# Fitting a nanobody to a DUF2318 domain

The site on this bacterial DUF2318 domain-containing protein poses a mixed chemical problem. Its strands and loops present exposed backbone, positively charged side chains and small hydrophobic patches close together. A binder has to cover the nonpolar surface while supplying partners for the polar groups it takes away from water.

Target sequence: MAGCLVLLLGTAHGPRFIKVEGDGIVAIQTRDFKPGSAEFYLYRDRAGAELRFLLARDSGGTLHAAMDACQRCYNYHKGYVTSHGYLVCKFCGNRYKLDAMESGLASCVPVKLPIQVTGQRVKIRSADLEHERGLF

Starting nanobody (VHH): QVQLVETGGGLVQPGGSLKLSCAASGSISSFNRMGWYRQAPGKQRELVATMFDDGITYSEDSVKGRFTISRDNAKNTVYLQMNSLKPEDTAVYYCNAFLDDDDGTHYWGQGTQVTVSS

Predicted structure:
């Protein structure tokens, strides 16, 4: 089994992606989701397209979601990583505070993803994810 | 006009070290960040490390713990200390400075070759 080397290559160039599924609705448990952090997810639609997104909980406890892409850098397929309370674009190096991810150059901010928070869960419509398919 | 001049590249054996330097000159005295990209043959240019104007740094996962970015603000110069070099670090290394103006402007050096081989 050569899985260790392959796994290191997959994780060494970006955040770990949690695979999620849903038919109409993607539901994510947020019980252990710490303030000031972000988690990255992989959604695969019915056509096999892989759509990457993230959830961030800001320092005040509010959850936000964005696609792992922006309008300017999506063609380079790098996405984001978290560092010191920021999302950092792995292609251009721009950073965005988790508390204010929409602050900055409009074309460079992560593309917003609508969510519904119910208790310790986040619900995301598959259609909203699939609307952004062109970013991937 | 902005000029970025890289120095410090070269040939080194695996496990060796190099220190890259990038001096910025011209009409702009400060940038929102300065850092380093690299491009290996047949690969996309990638961000290696950058230092923001508040002193916070970001480094790509494959170089964390081996590469250290630092800056001398008085000289408008950024450095990349590269330790424990591996053959996969072989690339042209480009200095980059970013100014957060209307649409954001990247300034690039001409690049310096780093080759890690026995």
């Amino acid at each position: 089994m050569a899985g260790c080397l392959v796994l290191l290559l997959g994780t060494a160039h970006g955040p770990r992606f949690i695979k999620v599924e849903g038919d109409g609705i993607v539901a994510i448990q947020t019980r252990d989701f710490k303030p000031g952090s972000a988690e990255f997810y992989l959604y695969r639609d019915r056509a096999g397209a892989e759509l990457r997104f993230l959830l961030a909980r800001d320092s005040g406890g509010t959850l936000h979601a964005a696609m792992d892409a922006c309008q300017r850098c999506y063609n380079y397929h790098k996405g984001y990583v978290t560092s010191h309370g920021y999302l950092v674009c792995k292609f251009c190096g721009n950073r965005y505070k988790l508390d204010a991810m929409e602050s900055g150059l409009a074309s460079c901010v992560p593309v917003k993803l609508p969510i519904q928070v119910t208790g310790q869960r986040v619900k995301i419509r598959s259609a909203d994810l699939e609307h952004e398919r062109g970013l991937f | 006009q902005v000029q970025l001049v890289e120095t410090g590249g070269g040939l080194v054996q695996p496990g060796g070290s190099l220190k890259l330097s990038c001096a910025a000159s011209g009409s702009i005295s400060s940038f929102n960040r300065m850092g380093w990209y690299r491009q290996a043959p047949g690969k996309q240019r990638e961000l290696v490390a950058t230092m923001f104007d508040d002193g916070i740094t970001y480094s790509e996962d494959s170089v964390k713990g081996r590469f250290t970015i630092s800056r001398d603000n008085a000289k408008n110069t950024v450095y990349l200390q590269m330790n424990s070099l591996k053959p996969e670090d072989t690339a042209v290394y480009y200095c980059n400075a970013f100014l957060d103006d209307d649409d954001g402007t990247h300034y690039w050096g001409q690049g310096t070759q780093v080759t890690v081989s026995s």

All structures and binding changes here come from a computational model, and none is measured. Residues are numbered sequentially along each chain, without an antibody numbering scheme.

At the start, binder R33 in CDR1, the first binding loop, hydrogen-bonds to target N94 and the backbone of C92 and G93. In the framework, Y37 bonds to the backbone of target F91 and C92, and Q44 rests on target Y76. From CDR2, F52 and D54 meet target R95, I56 lies against target H84, and Y58 covers target V81 and V88. In CDR3, the backbone of D103 bonds to target R72.

Each design modifies the working design, meaning the best one so far.

## Around target R95 and R72

D54E, in CDR2, sharply decreases predicted affinity. Aspartate forms a salt bridge with target R95, whereas the glutamate variant has no reliable placement on the target. Since the charge is unchanged, the extra methylene probably spoils the geometry of the pair.

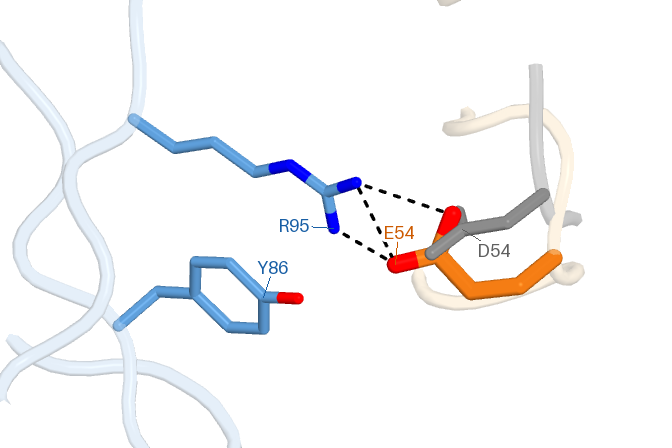
Binder D54E near target Y86 and R95, with the old side chain gray, the new one orange and target residues blue. The close-ups each come from a single predicted structure, whose polar contacts are dashed; some don't hold up in repeat predictions, and the text doesn't count them.

Together, F52Y in CDR2 and D100N in CDR3 come out ahead in the prediction. Tyrosine keeps the ring against target R95 and adds a hydrogen bond to the backbone of target G93. Position 100 only grazes target L105, before and after. The new bond is a plausible cause, though this design cannot separate the replacements. Both enter the working design.

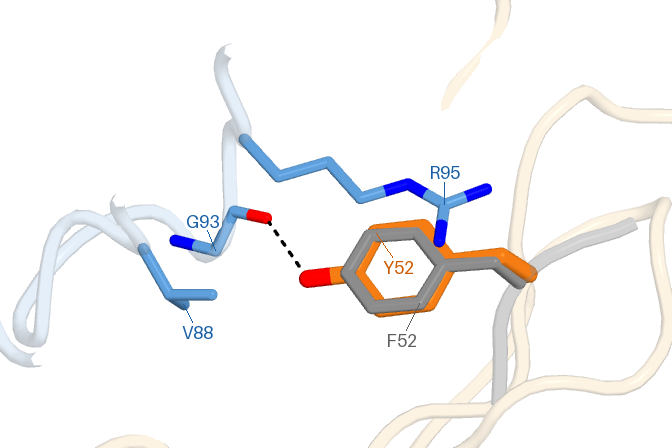
Binder F52Y beside target V88, G93 and R95.

Combining D54E with D103S sends computed binding far down. The original residues engage target R95 and R72, but the variant's position is too uncertain to assign contacts. D54E was already damaging alone, so the serine's effect remains unknown.

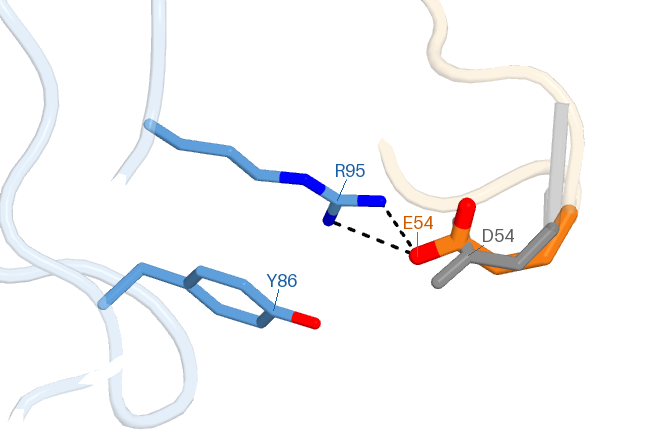
The binder's D54E replacement with target Y86 and R95.

D103E alone is inferior by the score. The backbone hydrogen bond to target R72 gives way to faint contact with R72 and L105. A side chain can influence where its own backbone sits, and the longer glutamate may shift this part of CDR3.

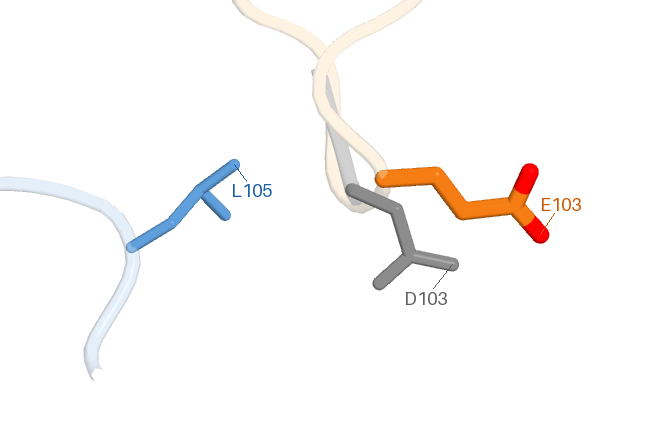
Binder D103E near target L105.

## The target's strands and neighboring loops

Reverting with Y52F, while keeping N100, is predicted to diminish binding. The ring still lies on target R95, but the bond to the G93 backbone disappears. This comparison isolates the tyrosine hydroxyl and supports its value as a partner for exposed backbone.

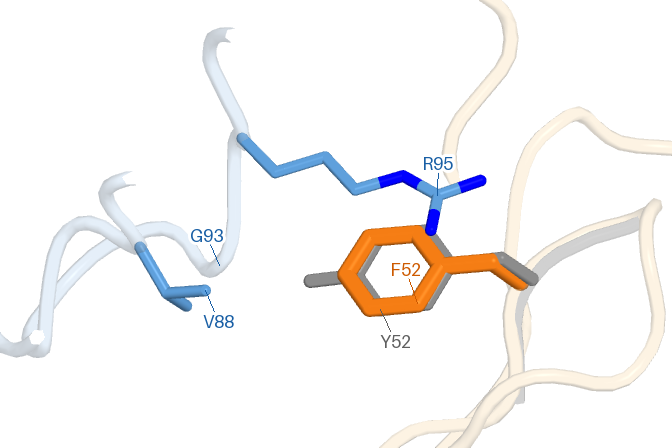
Binder Y52F with target V88, G93 and R95.

Y58S, in CDR2, comes out far behind in the prediction. Tyrosine covers target V81 and V88, while the serine variant finds no dependable docking arrangement. Serine is probably too small and polar to shield these valines.

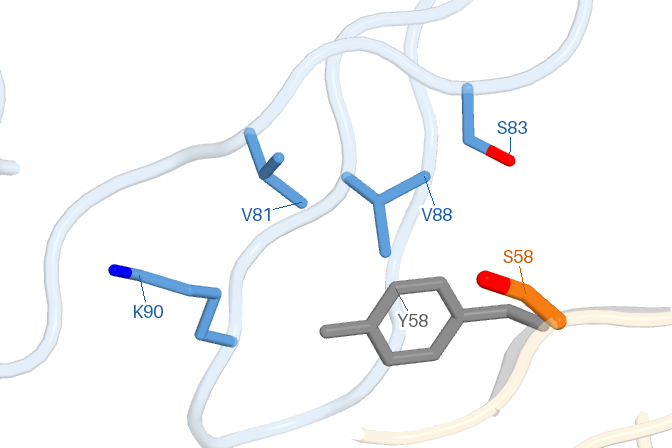
Binder Y58S, overlaid on the earlier design's pose, with target V81, S83, V88 and K90.

With D54Y, predicted affinity decreases steeply. Tyrosine cannot reproduce the salt bridge to target R95, and no trustworthy complex emerges. Taken with the glutamate result, this suggests that the position needs both negative charge and a short reach.

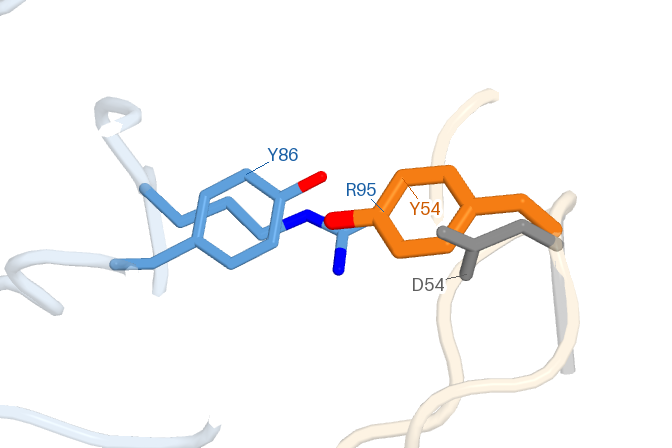
Binder D54Y, overlaid on the earlier design's pose, near target Y86 and R95.

Pairing Y58Q with G104Y in CDR3 is greatly inferior by the score. Beforehand, Y58 covers the target valines and G104 brushes target L105. Afterward, the binding arrangement is unresolved. Losing one aromatic ring or forcing another into the loop could each be responsible.

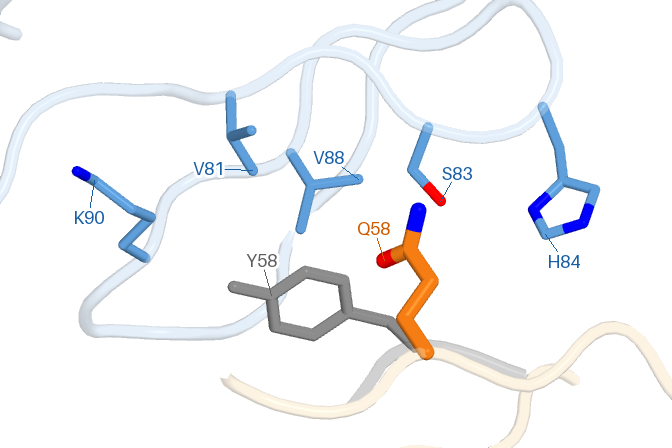
Binder Y58Q, overlaid on the earlier design's pose, with target V81, S83, H84, V88 and K90.

Computed binding drops heavily when R33H accompanies D54Y. In the working design, R33 lies along target G93 and N94 and bonds to N94 and the C92 backbone, while D54 pairs with target R95. The variant cannot be placed with confidence. Histidine lacks arginine's reach, but D54Y alone could account for the loss.

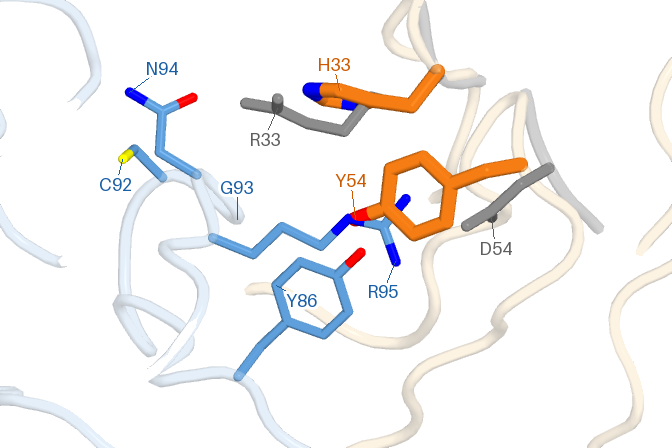
Binder R33H and D54Y, overlaid on the earlier design's pose, with target Y86, C92, G93, N94 and R95.

G104F by itself decreases predicted affinity. Glycine's marginal contact with target L105 becomes an equally marginal one with target R72. The ring finds little to cover, and the loop may miss glycine's flexibility, though the contacts do not establish a cause.

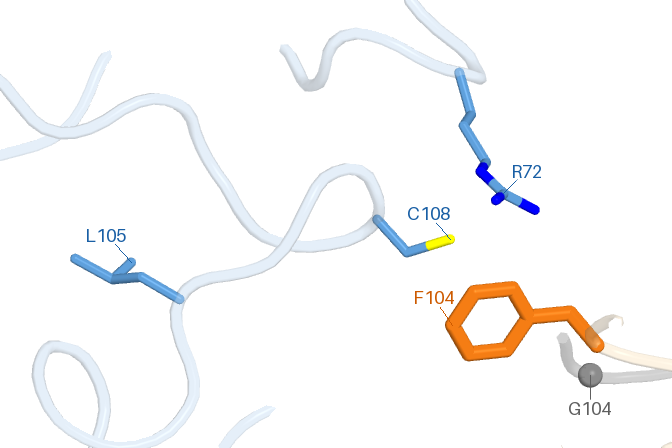
Binder G104F among target R72, L105 and C108.

Back in CDR2, Y52N is predicted to diminish binding severely. Tyrosine both rests on target R95 and bonds to target G93, whereas asparagine yields no convincing complex. Phenylalanine costs much less, which suggests that the ring provides the main support and the hydroxyl adds to it.

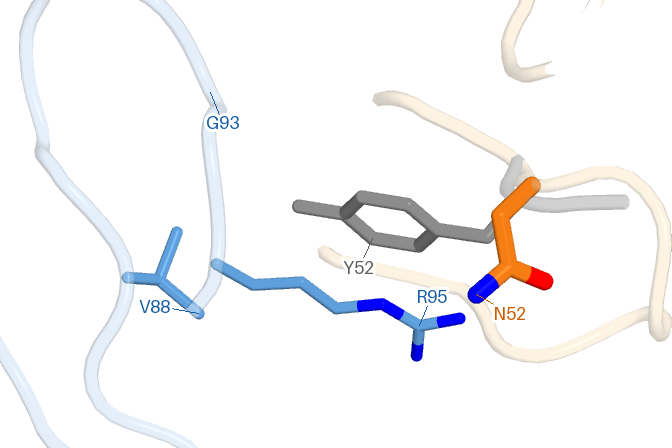
Binder Y52N, overlaid on the earlier design's pose, beside target V88, G93 and R95.

## CDR3 near target L105

Predicted affinity increases with D101R, a charge reversal in CDR3. Aspartate only skims target L105, and arginine has no persistent target contact. Elsewhere, binder E46 gains a salt bridge with target K78. The local contacts do not explain the gain, which may reflect a shift in loop shape or docking. R101 joins the working design.

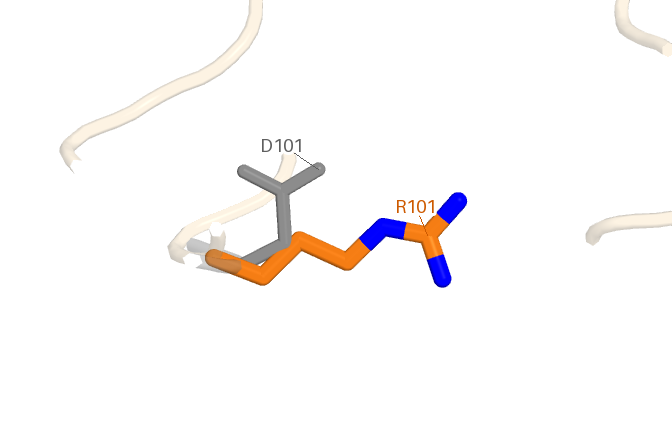
Binder D101R, with no target residue close enough to be drawn.

F98V, also in CDR3, is superior by the score and is carried forward. Phenylalanine lightly touches target N94 and L105, and valine retains only the light touch on L105. The larger changes lie elsewhere: binder N32 settles against target L105, D53 gains a salt bridge to target R95, and D103 rests on target A106. Binder E46 loses its bridge to target K78, and D103 its bond to target R72. The smaller side chain may let the surrounding loops seat differently.

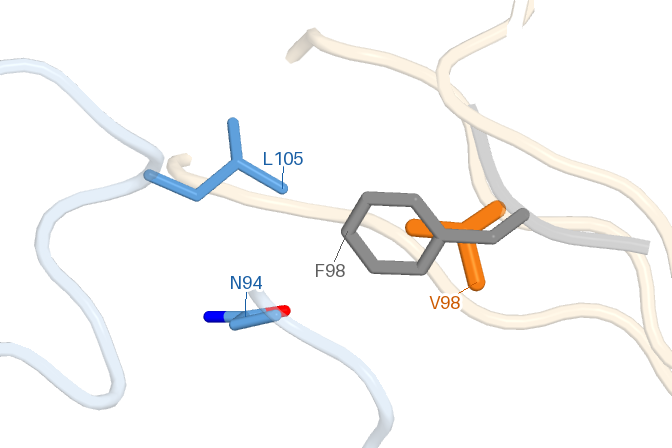
Binder F98V near target N94 and L105.

## The valine patch and the loop around target A106

On this working design, Y58D makes computed binding go down. Aspartate exchanges the ring's contact with target V81 and V88 for a hydrogen bond to target S83. That bond apparently does not repay the lost hydrophobic cover. The penalty is milder than with serine, but the two are tested in different backgrounds.

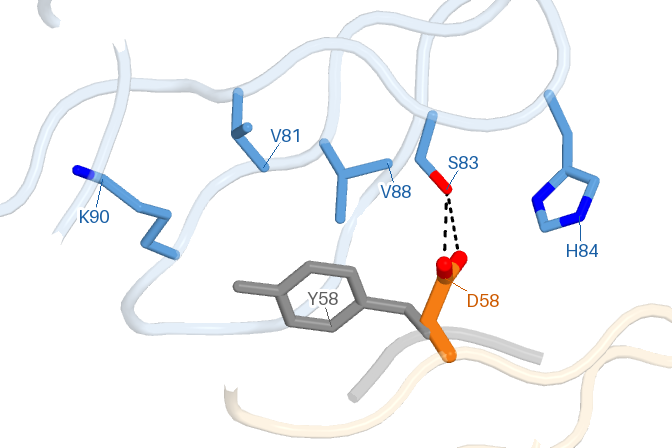
Binder Y58D with target V81, S83, H84, V88 and K90.

D103L comes out behind in the prediction. Aspartate sits against target A106 and bonds through its backbone to target S107, while leucine merely grazes target N94 and S107. Binder N32 also leaves target L105, although E46 regains target K78 and H106 meets target C92. As with glutamate, a bulkier residue may displace the loop.

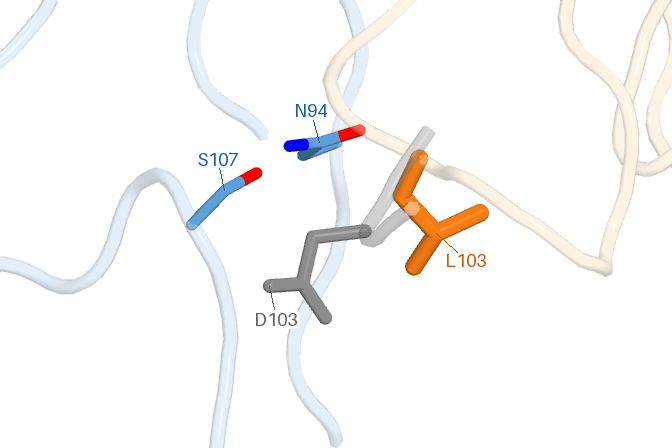
Binder D103L near target N94 and S107, with the old binder overlaid on the new pose.

## The interface as a whole

The best design overall carries F52Y, F98V, D100N and D101R. It comes out far ahead of the start in the prediction, with a confidently modelled interface.

Final sequence: QVQLVETGGGLVQPGGSLKLSCAASGSISSFNRMGWYRQAPGKQRELVATMYDDGITYSEDSVKGRFTISRDNAKNTVYLQMNSLKPEDTAVYYCNAVLNRDDGTHYWGQGTQVTVSS

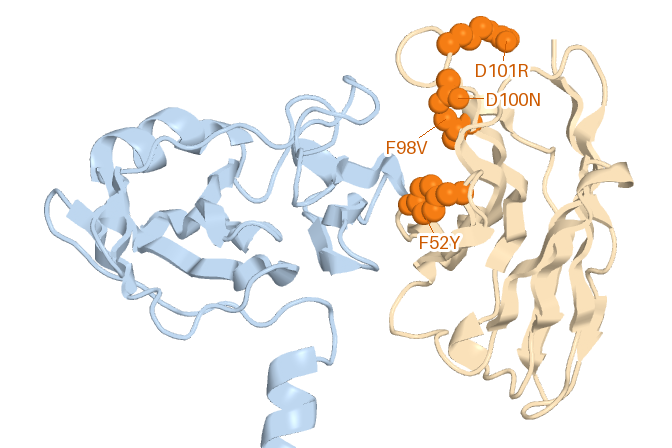
The final complex, with the target pale blue, the binder pale orange and side chains that differ from the start as orange spheres.

The predictions favor a binder that satisfies the target's backbone from F91 to G93, here through R33, Y37 and Y52. At binder position 52 they prefer a ring with a hydroxyl, at 54 a short acid that joins D53 on target R95, and at 58 an aromatic cover for target V81 and V88. Binder N32, Q44, I56 and D61 add contacts with target L105, Y76, H84 and G14, respectively, although their side-chain preferences are untested.

In CDR3, the predictions favor valine at 98 and arginine at 101, probably for indirect reasons, along with aspartate at 103 and glycine at 104. They argue against lengthening the acids at 54 and 103, trading the rings at 52 and 58 for small polar groups, or placing bulky hydrophobic residues at 54, 103 or 104.